# Changing a nanobody against a Nocardia TUDOR domain protein

The target was the hypervirulence associated protein TUDOR domain-containing protein from Nocardia.

Target sequence, possibly a single domain: MGEVFAVGDRIEWWSDIDGGPAEPGDPGAKKHTGTVASVHRNPNDDRQVVAYLVTSRSGVAGTYTTTVRPDLHRPTAATS

Starting nanobody, numbered sequentially along the chain: QVQLQESGGGLVQPGGSLRLSCAASGRIFRILEMSWFRQAPGKEREFVAVAVRYRGSTFYADSVQGRFTVSRDDAKNTVYLQMNSLKPEDTAVYYCAILALGEGGEPPEYWGQGTQVTVSA

Co-folded model of the target and the binder:
Amino acid sequence: MGEVFAVGDRIEWWSDIDGGPAEPGDPGAKKHTGTVASVHRNPNDDRQVVAYLVTSRSGVAGTYTTTVRPDLHRPTAATS
Amino acid sequence: QVQLQESGGGLVQPGGSLRLSCAASGRIFRILEMSWFRQAPGKEREFVAVAVRYRGSTFYADSVQGRFTVSRDDAKNTVYLQMNSLKPEDTAVYYCAILALGEGGEPPEYWGQGTQVTVSA
Repeated sequence: MGEVFAVGDRIEWWSDIDGGPAEPGDPGAKKHTGTVASVHRNPNDDRQVVAYLVTSRSGVAGTYTTTVRPDLHRPTAATS
Repeated sequence: QVQLQESGGGLVQPGGSLRLSCAASGRIFRILEMSWFRQAPGKEREFVAVAVRYRGSTFYADSVQGRFTVSRDDAKNTVYLQMNSLKPEDTAVYYCAILALGEGGEPPEYWGQGTQVTVSA
């Protein structure tokens, strides 16, 4: 059970090239940050967040929207 | 350079079904996510469903959970949305979007032009 975020919160997480879980220092691991755009909860248990949609900025592409899973990506509050 | 074309929209009665398709063409490296969004008149575009590359996971907006099924065919770079038990509230322009790897490893997002779904008695 990790920290639960709300729309507008800035979060950070790490992923591999396929969007799966990764740890800092893993080969090919990338750190991401973004802003929670929506929160998707388990319809049978509204205390459980199953996914966030997160808007992230890219230096080349501008912005993009991606899926962050608490159970895989274990997002934390962004420090920067 | 990447183009998305939605198809399968139309007029259907409440309780009916439709299947939307979206084919991606052009120079495509690796598609991380294939998604559906919708926009009803006078409303903001809202998320409907996503099929992610990692382990083939899918996620749905609460309003469509249990009625809609998203799937992807990576050989055809195509995403589908099977919409069952349609309600008038599902009336909207449905857009597909993909998140694909781009230059520098930053994933650009591409959008289709939309297909109209109308659910009316």

All structures and binding outcomes here came from computation, and none was measured in an experiment.

## R53Y and F59L

The first mutant combined R53Y and F59L in the nanobody's CDR2, and predicted affinity decreased sharply against the starting design, which remained the template. Binder R53 had formed a salt bridge with target D18, while binder F59 had rested against target A51, T67 and R69. Tyrosine cannot supply the positive charge, and leucine lacks the broad aromatic face. Either loss could have mattered, but the mutant could not be placed reliably on the target.

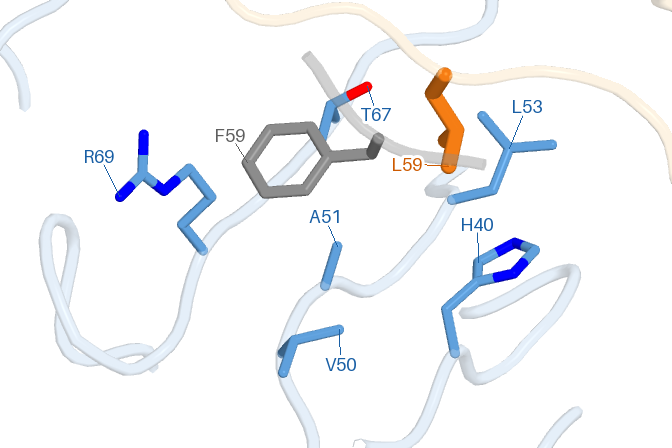
F59L beside target H40, V50, A51, L53, T67 and R69, with the old side chain in gray, the new one in orange and target residues in blue. Here and below, any dashes link polar atoms that lie close in one sampled model; some don't hold up in repeat predictions, and the text doesn't count them.

## F59I and E109P

Pairing F59I with E109P in CDR3 lowered predicted affinity. Isoleucine replaced the ring lying over target A51, T67 and R69, and proline, which restricts the backbone, replaced a glutamate that had touched target Y64. The new binding arrangement was too uncertain to show what either did, and both were discarded.

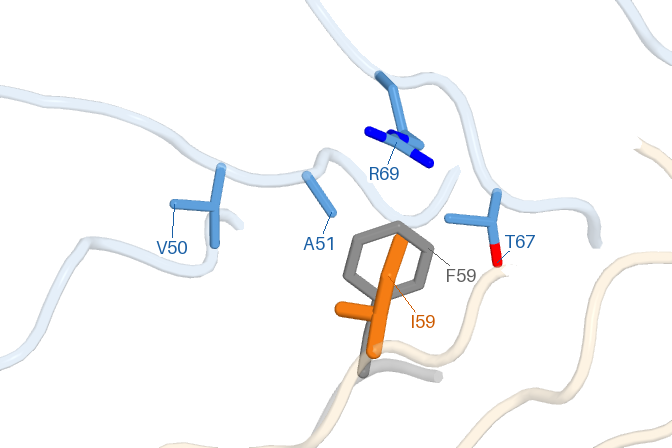
F59I with target V50, A51, T67 and R69.

## L32S and R53L

Predicted affinity decreased with L32S in CDR1 and R53L in CDR2, so the template stood. Both original residues had met target D18, the leucine through packing and the arginine through its salt bridge. A smaller side chain and an uncharged one may have loosened the hold on that aspartate, although no dependable model of the complex emerged.

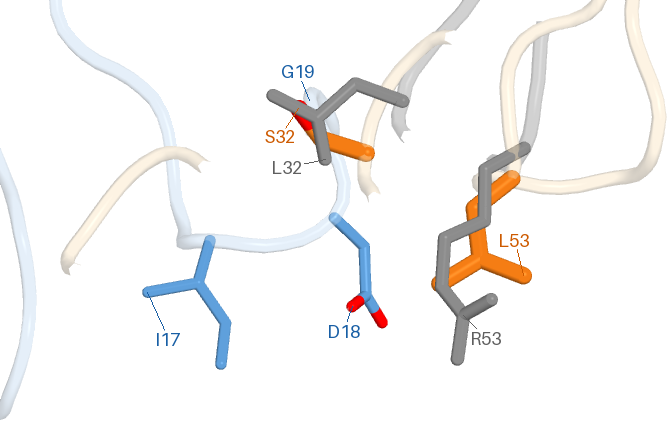
L32S and R53L near target I17, D18 and G19.

## F59S and L99F

F59S together with L99F produced a large decrease in predicted affinity, and neither was kept. Serine removed most of the binder side chain facing target A51, T67 and R69. In CDR3, phenylalanine added bulk where L99 had fitted against target Y64 and T66. Lost packing and crowding were both plausible, but the mutant's position on the target was unresolved.

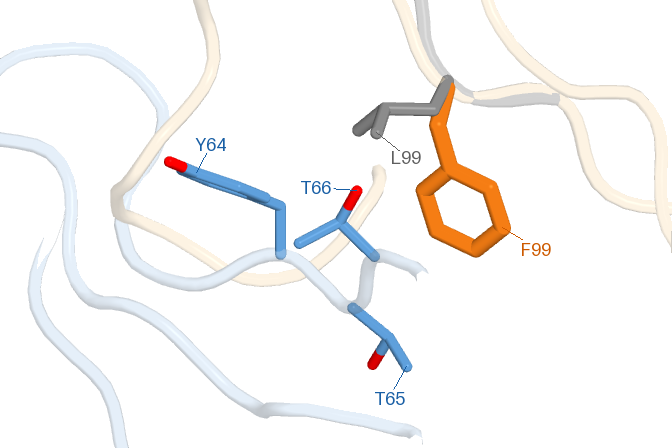
L99F, laid onto the template's pose, beside target Y64, T65 and T66.

## L32G and Y54W

The mutant carrying L32G and Y54W fell far below the template in predicted affinity and was set aside. Binder L32 had touched target D18, and binder Y54 had lain against target G20, P21 and L72. Glycine may have made CDR1 too flexible, or tryptophan may have been too large for the site. There was no trustworthy arrangement of the complex to tell these apart.

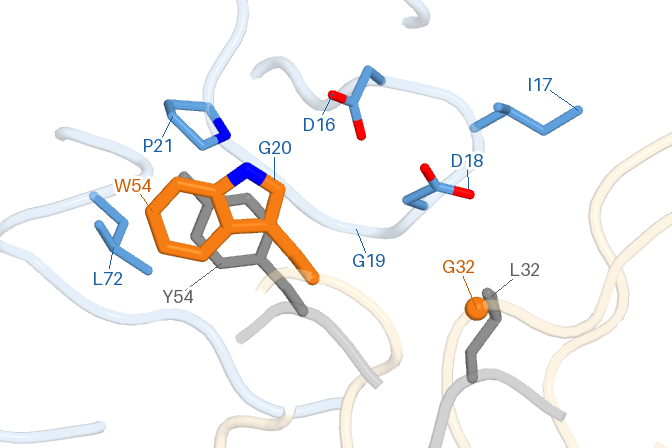
Y54W and L32G with the target stretch from D16 to P21, and target L72.

## E106Q

On its own, E106Q in CDR3 decreased predicted affinity steeply. Binder E106 had made hydrogen bonds to target S58 and the backbone of G59 and V60, and had also leaned on V60. Glutamine is nearly the same size but neutral, which suggested that a charged hydrogen bond acceptor suited this target loop. The new contacts could not be modelled with confidence, and the template kept its glutamate.

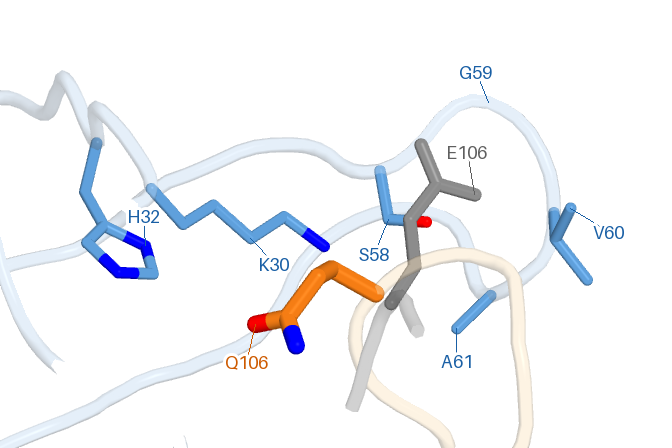
E106Q among target K30, H32, S58, G59, V60 and A61.

## L101V and E103I

The CDR3 changes L101V and E103I reduced predicted affinity and were dropped. Binder L101 had reached target I17, a hydrophobic contact that the shorter valine might miss. Binder E103 had no consistent partner, so the contacts offered no account of its role, and the mutant's own placement was uncertain.

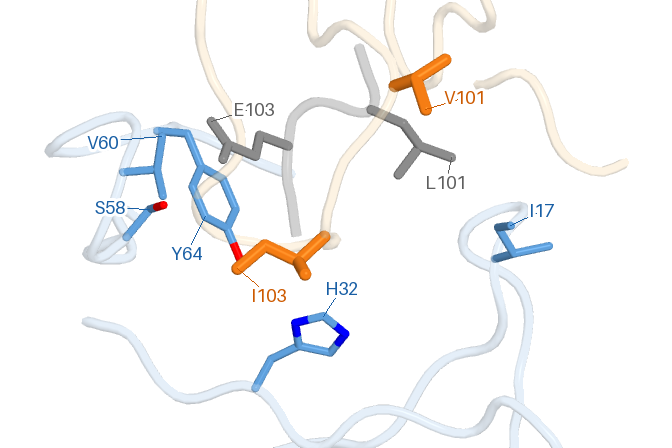
L101V and E103I, overlaid on the template's pose, with target I17, H32, S58, V60 and Y64.

## S57Y and P108Y

With S57Y in CDR2 and P108Y in CDR3, predicted affinity increased. Binder S57 had formed a hydrogen bond to target R69, whereas Y57 lay against both R69 and L72. Binder P108 had only grazed target A61, and Y108 made fuller contact with it. Elsewhere, binder F59 traded target T67 for V50, and binder P107 picked up target S58.

The rings probably covered surface that the smaller residues had left open, though their separate contributions were unknown. This mutant became the template.

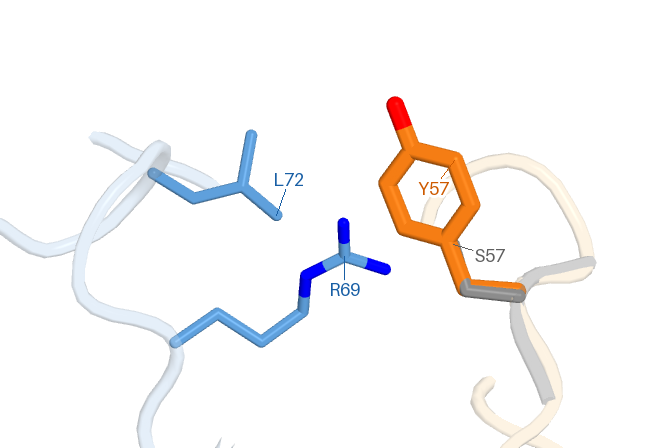
S57Y next to target R69 and L72.

## R30D and E109S

R30D in CDR1, combined with E109S, brought a large decrease in predicted affinity from the new template. Binder R30 had packed against target I17 and formed a salt bridge with D18. Aspartate scarcely reached I17 and replaced the positive partner of D18 with a like charge.

Binder S109 preserved the glutamate's contact with target Y64 and its hydrogen bond to the T65 backbone, while binder F59 shifted from target V50 back to T67. The lost salt bridge seemed the likelier cause, but neither change was tested alone. Neither was kept.

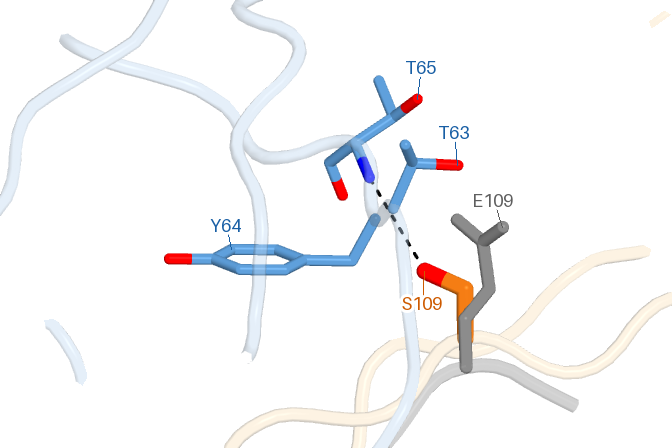
E109S alongside target T63, Y64 and T65.

## Y54T

The single change Y54T cut predicted affinity substantially. In the template, the binder's tyrosine had spanned target G19, G20, P21 and L72. Threonine retained only the packing with G20, while adding hydrogen bonds to the backbone of target D18 and G20. Binder Y108 also gained contact with target V60.

Those additions apparently could not replace a ring lying across a glycine-rich loop, where the lack of side chains leaves the backbone accessible. Y54 stayed.

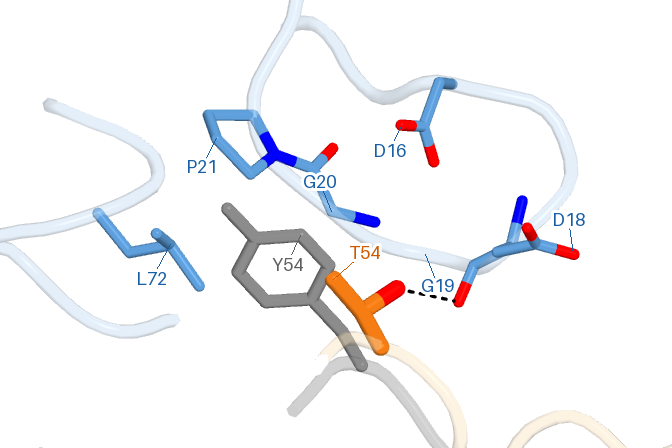
Y54T with target D16, D18, G19, G20, P21 and L72.

## V52F

V52F in CDR2 raised predicted affinity. The binder's valine had only brushed target T67, but phenylalanine reached far enough to settle against T67 and R69. Binder Y57 lost its contact with R69, and framework residue D62 of the binder gained one with target P43.

Because this change came alone, the gain could be assigned to it. The ring probably filled spare room beside the threonine's methyl group and the arginine's long side chain. F52 joined the template.

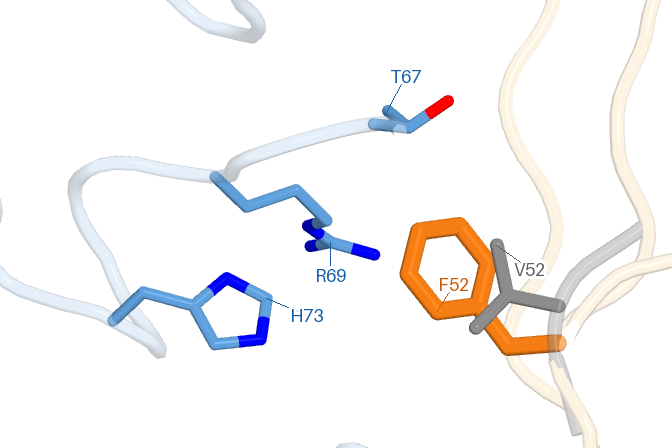
V52F facing target T67, R69 and H73.

## R30Y and E109D

Predicted affinity dropped a long way when R30Y was paired with E109D, leaving the template unchanged. Binder Y30 touched target I17 and D18 and made a hydrogen bond to D18, but the salt bridge was gone. Binder D109 held on to target Y64 and the T65 backbone. This fitted the idea that binder position 30 needed a positive charge, although a cost from shortening residue 109 could not be excluded.

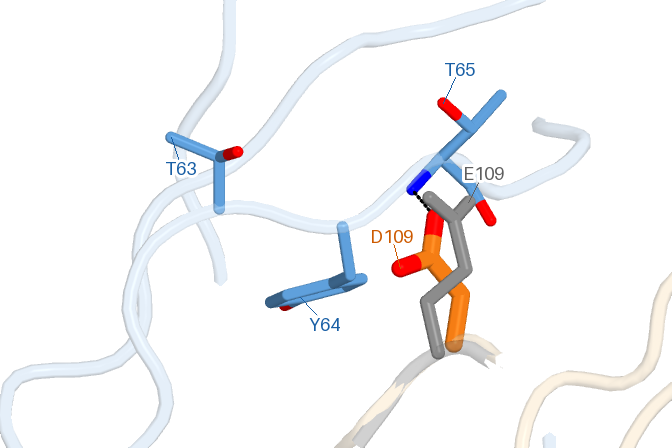
E109D beside target T63, Y64 and T65.

## L32E and Y54Q

L32E with Y54Q decreased predicted affinity greatly, and the pair was not carried forward. Glutamate introduced a negative charge where binder L32 had touched the acidic target D18. Glutamine removed the binder ring that had covered target G20, P21 and L72. Repulsion and lost packing were reasonable guesses, since the prediction did not settle on a reliable complex.

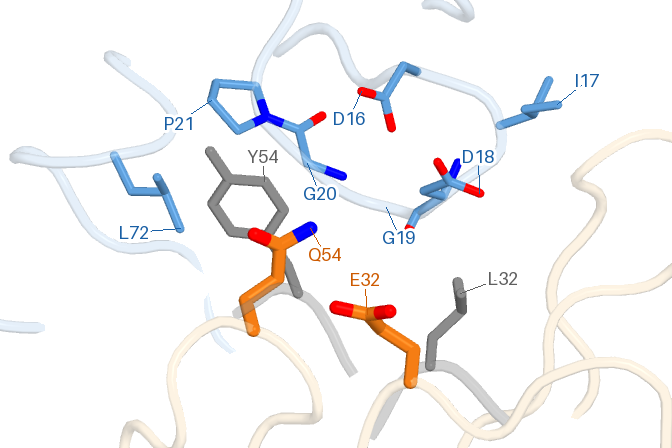
Y54Q and L32E near target residues D16 through P21 and L72.

## L99G

A large decrease in predicted affinity followed L99G. The binder's leucine had sat against target Y64 and T66, and glycine made no lasting contact. New contacts appeared from binder Y57, L101 and E109 to target R69, I17 and T65, respectively, but did not compensate. Removing the side chain probably left a gap over the target strand and may also have loosened CDR3. The template retained L99.

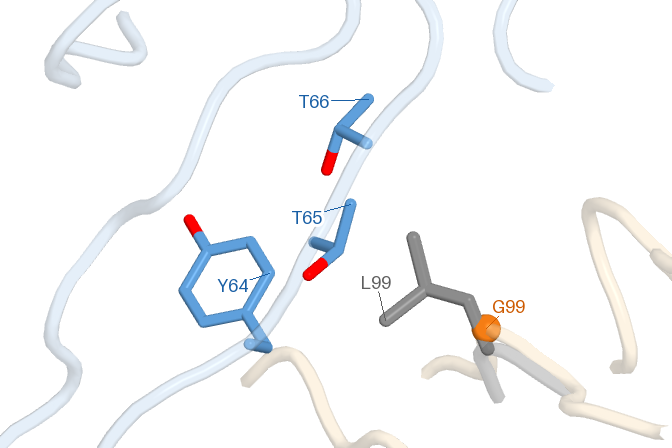
L99G with target Y64, T65 and T66.

## E33Q and E109L

The mutant with E33Q and E109L showed much lower predicted affinity and was rejected. In CDR1, Q33 kept the hydrogen bond to the target T67 backbone but lost both packing and hydrogen bonding with T66. Binder L109 still touched target Y64 but no longer bonded to the T65 backbone. Binder Y57 gained target R69, while binder P107 lost target S58.

Both changes removed polar contacts along the same target strand, so either could have contributed.

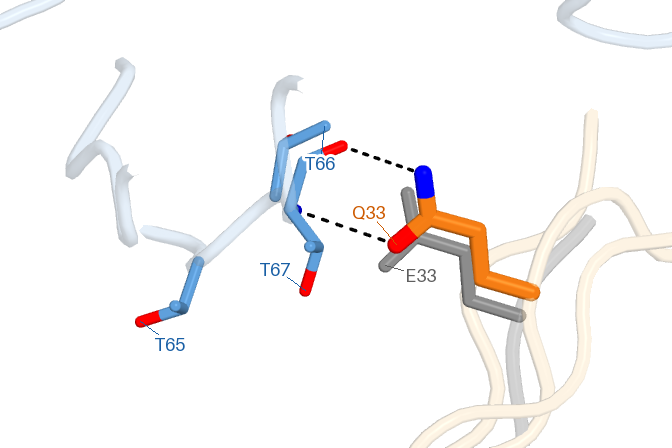
E33Q against target T65, T66 and T67.

## Y57S and E109Q

Y57S, a return to the starting residue, came with E109Q, and predicted affinity increased. Binder S57 gave up the tyrosine's contact with target L72 and recovered its hydrogen bond to R69. Binder Q109 kept the contact with target Y64 and the bond to the T65 backbone, and added packing against T65. Binder L101 also regained target I17.

With binder F52 already against target R69, a ring at position 57 may have been dispensable. Glutamine may also have fitted the strand more closely while staying polar. The effects were not separated, and both changes entered the template.

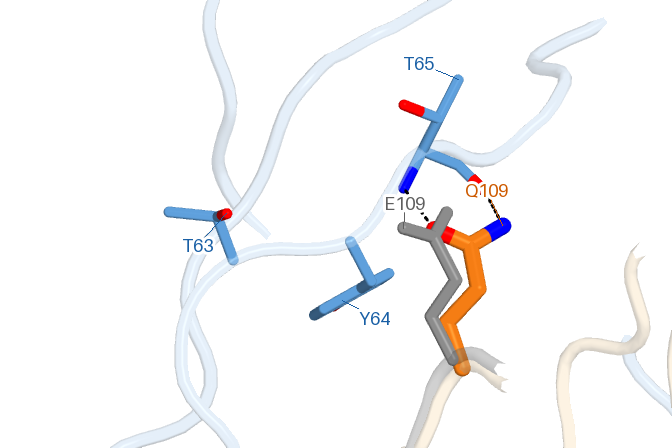
E109Q next to target T63, Y64 and T65.

## R30N and F52L

Together, R30N and F52L caused a steep decrease in predicted affinity. Binder N30 made a hydrogen bond to the target I17 backbone in place of the arginine's packing and its salt bridge to D18. Binder L52 reached target T67 but not R69.

Elsewhere, binder E33 gained contacts with target T67, binder F59 exchanged target H40 for R69, and binder R53 lost its packing against target D18. The missing charge and the smaller side chain at 52 were both plausible causes, and the template was retained.

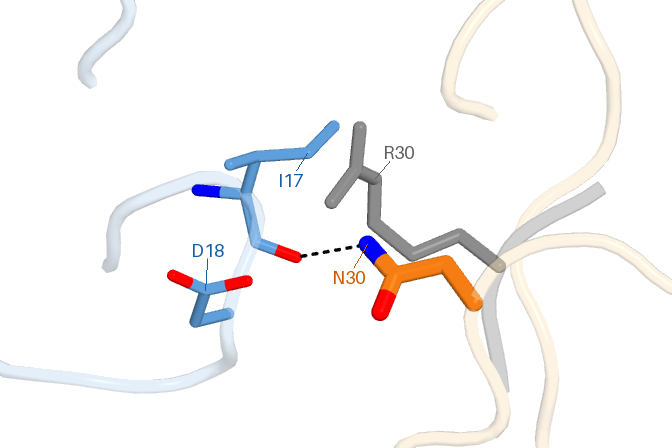
R30N near target I17 and D18.

## F52V and L99R

Predicted affinity fell heavily with F52V and L99R, so neither was adopted. Binder V52 touched target T67 but lost R69. Binder R99 maintained packing with target Y64 and T66 and added a hydrogen bond to the T65 backbone.

Around them, binder E33 moved a hydrogen bond from target T66 to T67, and binder F37 met target L53. Binder R53 and F59 lost packing with target D18 and H40, respectively. Undoing V52F probably contributed, and arginine may have disturbed its neighbours despite its extra bond.

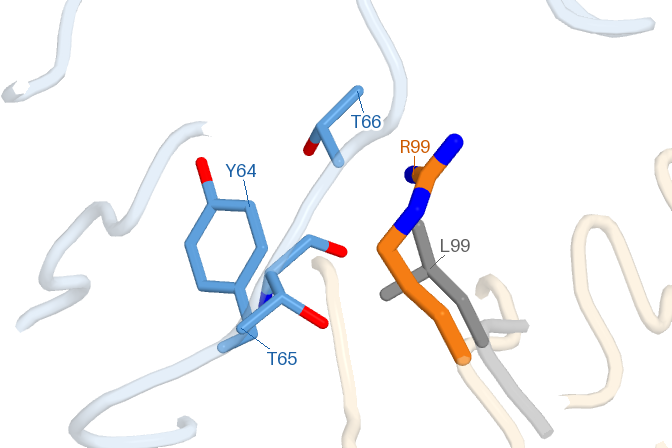
L99R alongside target Y64, T65 and T66.

## The design with V52F, P108Y and E109Q

The best design was the template left by Y57S and E109Q. It differed from the start by V52F, P108Y and E109Q, and its predicted affinity was far higher, with moderate confidence in the modelled interface.

Final sequence: QVQLQESGGGLVQPGGSLRLSCAASGRIFRILEMSWFRQAPGKEREFVAVAFRYRGSTFYADSVQGRFTVSRDDAKNTVYLQMNSLKPEDTAVYYCAILALGEGGEPYQYWGQGTQVTVSA

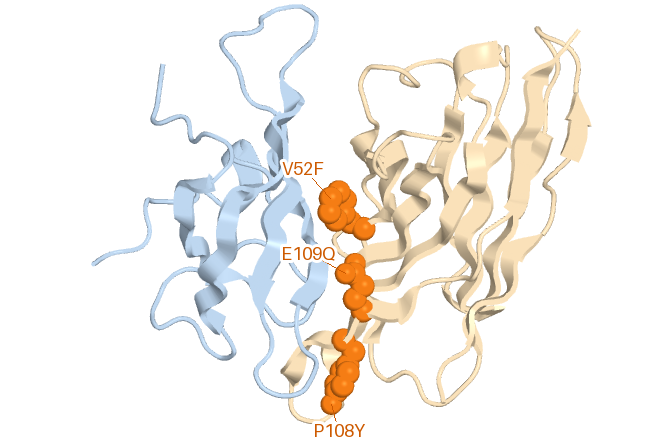
The whole final complex, with the target in pale blue, the binder in pale orange and side chains that differ from the start as orange spheres.

## What the predictions favored

Around target I17 and D18, the predictions favored positive charge from binder R30 and R53, supported by leucines at 32 and 101. Every mutant that replaced either arginine lost predicted affinity, though each also carried another change.

Aromatic rings suited the nearby surfaces. Single changes supported binder Y54 over target G19 to P21 and L72, and binder F52 against target T67 and R69. Evidence for binder F59 on target H40, V50 and A51, and for binder Y108 on target V60 and A61, came only from paired changes.

Along the target strand from Y64 to T67, the favored binder combined a hydrophobic L99 with hydrogen bonding from E33 and Q109. It also kept an acidic E106 beside target V60 and a small, polar S57 bonded to target R69.

The predictions argued against placing acidic residues near target D18, neutralizing binder E106, or shrinking the binder side chains at 52, 54 and 99. New hydrogen bonds did not rescue mutants that had lost the salt bridge from binder R30 or the ring of binder Y54.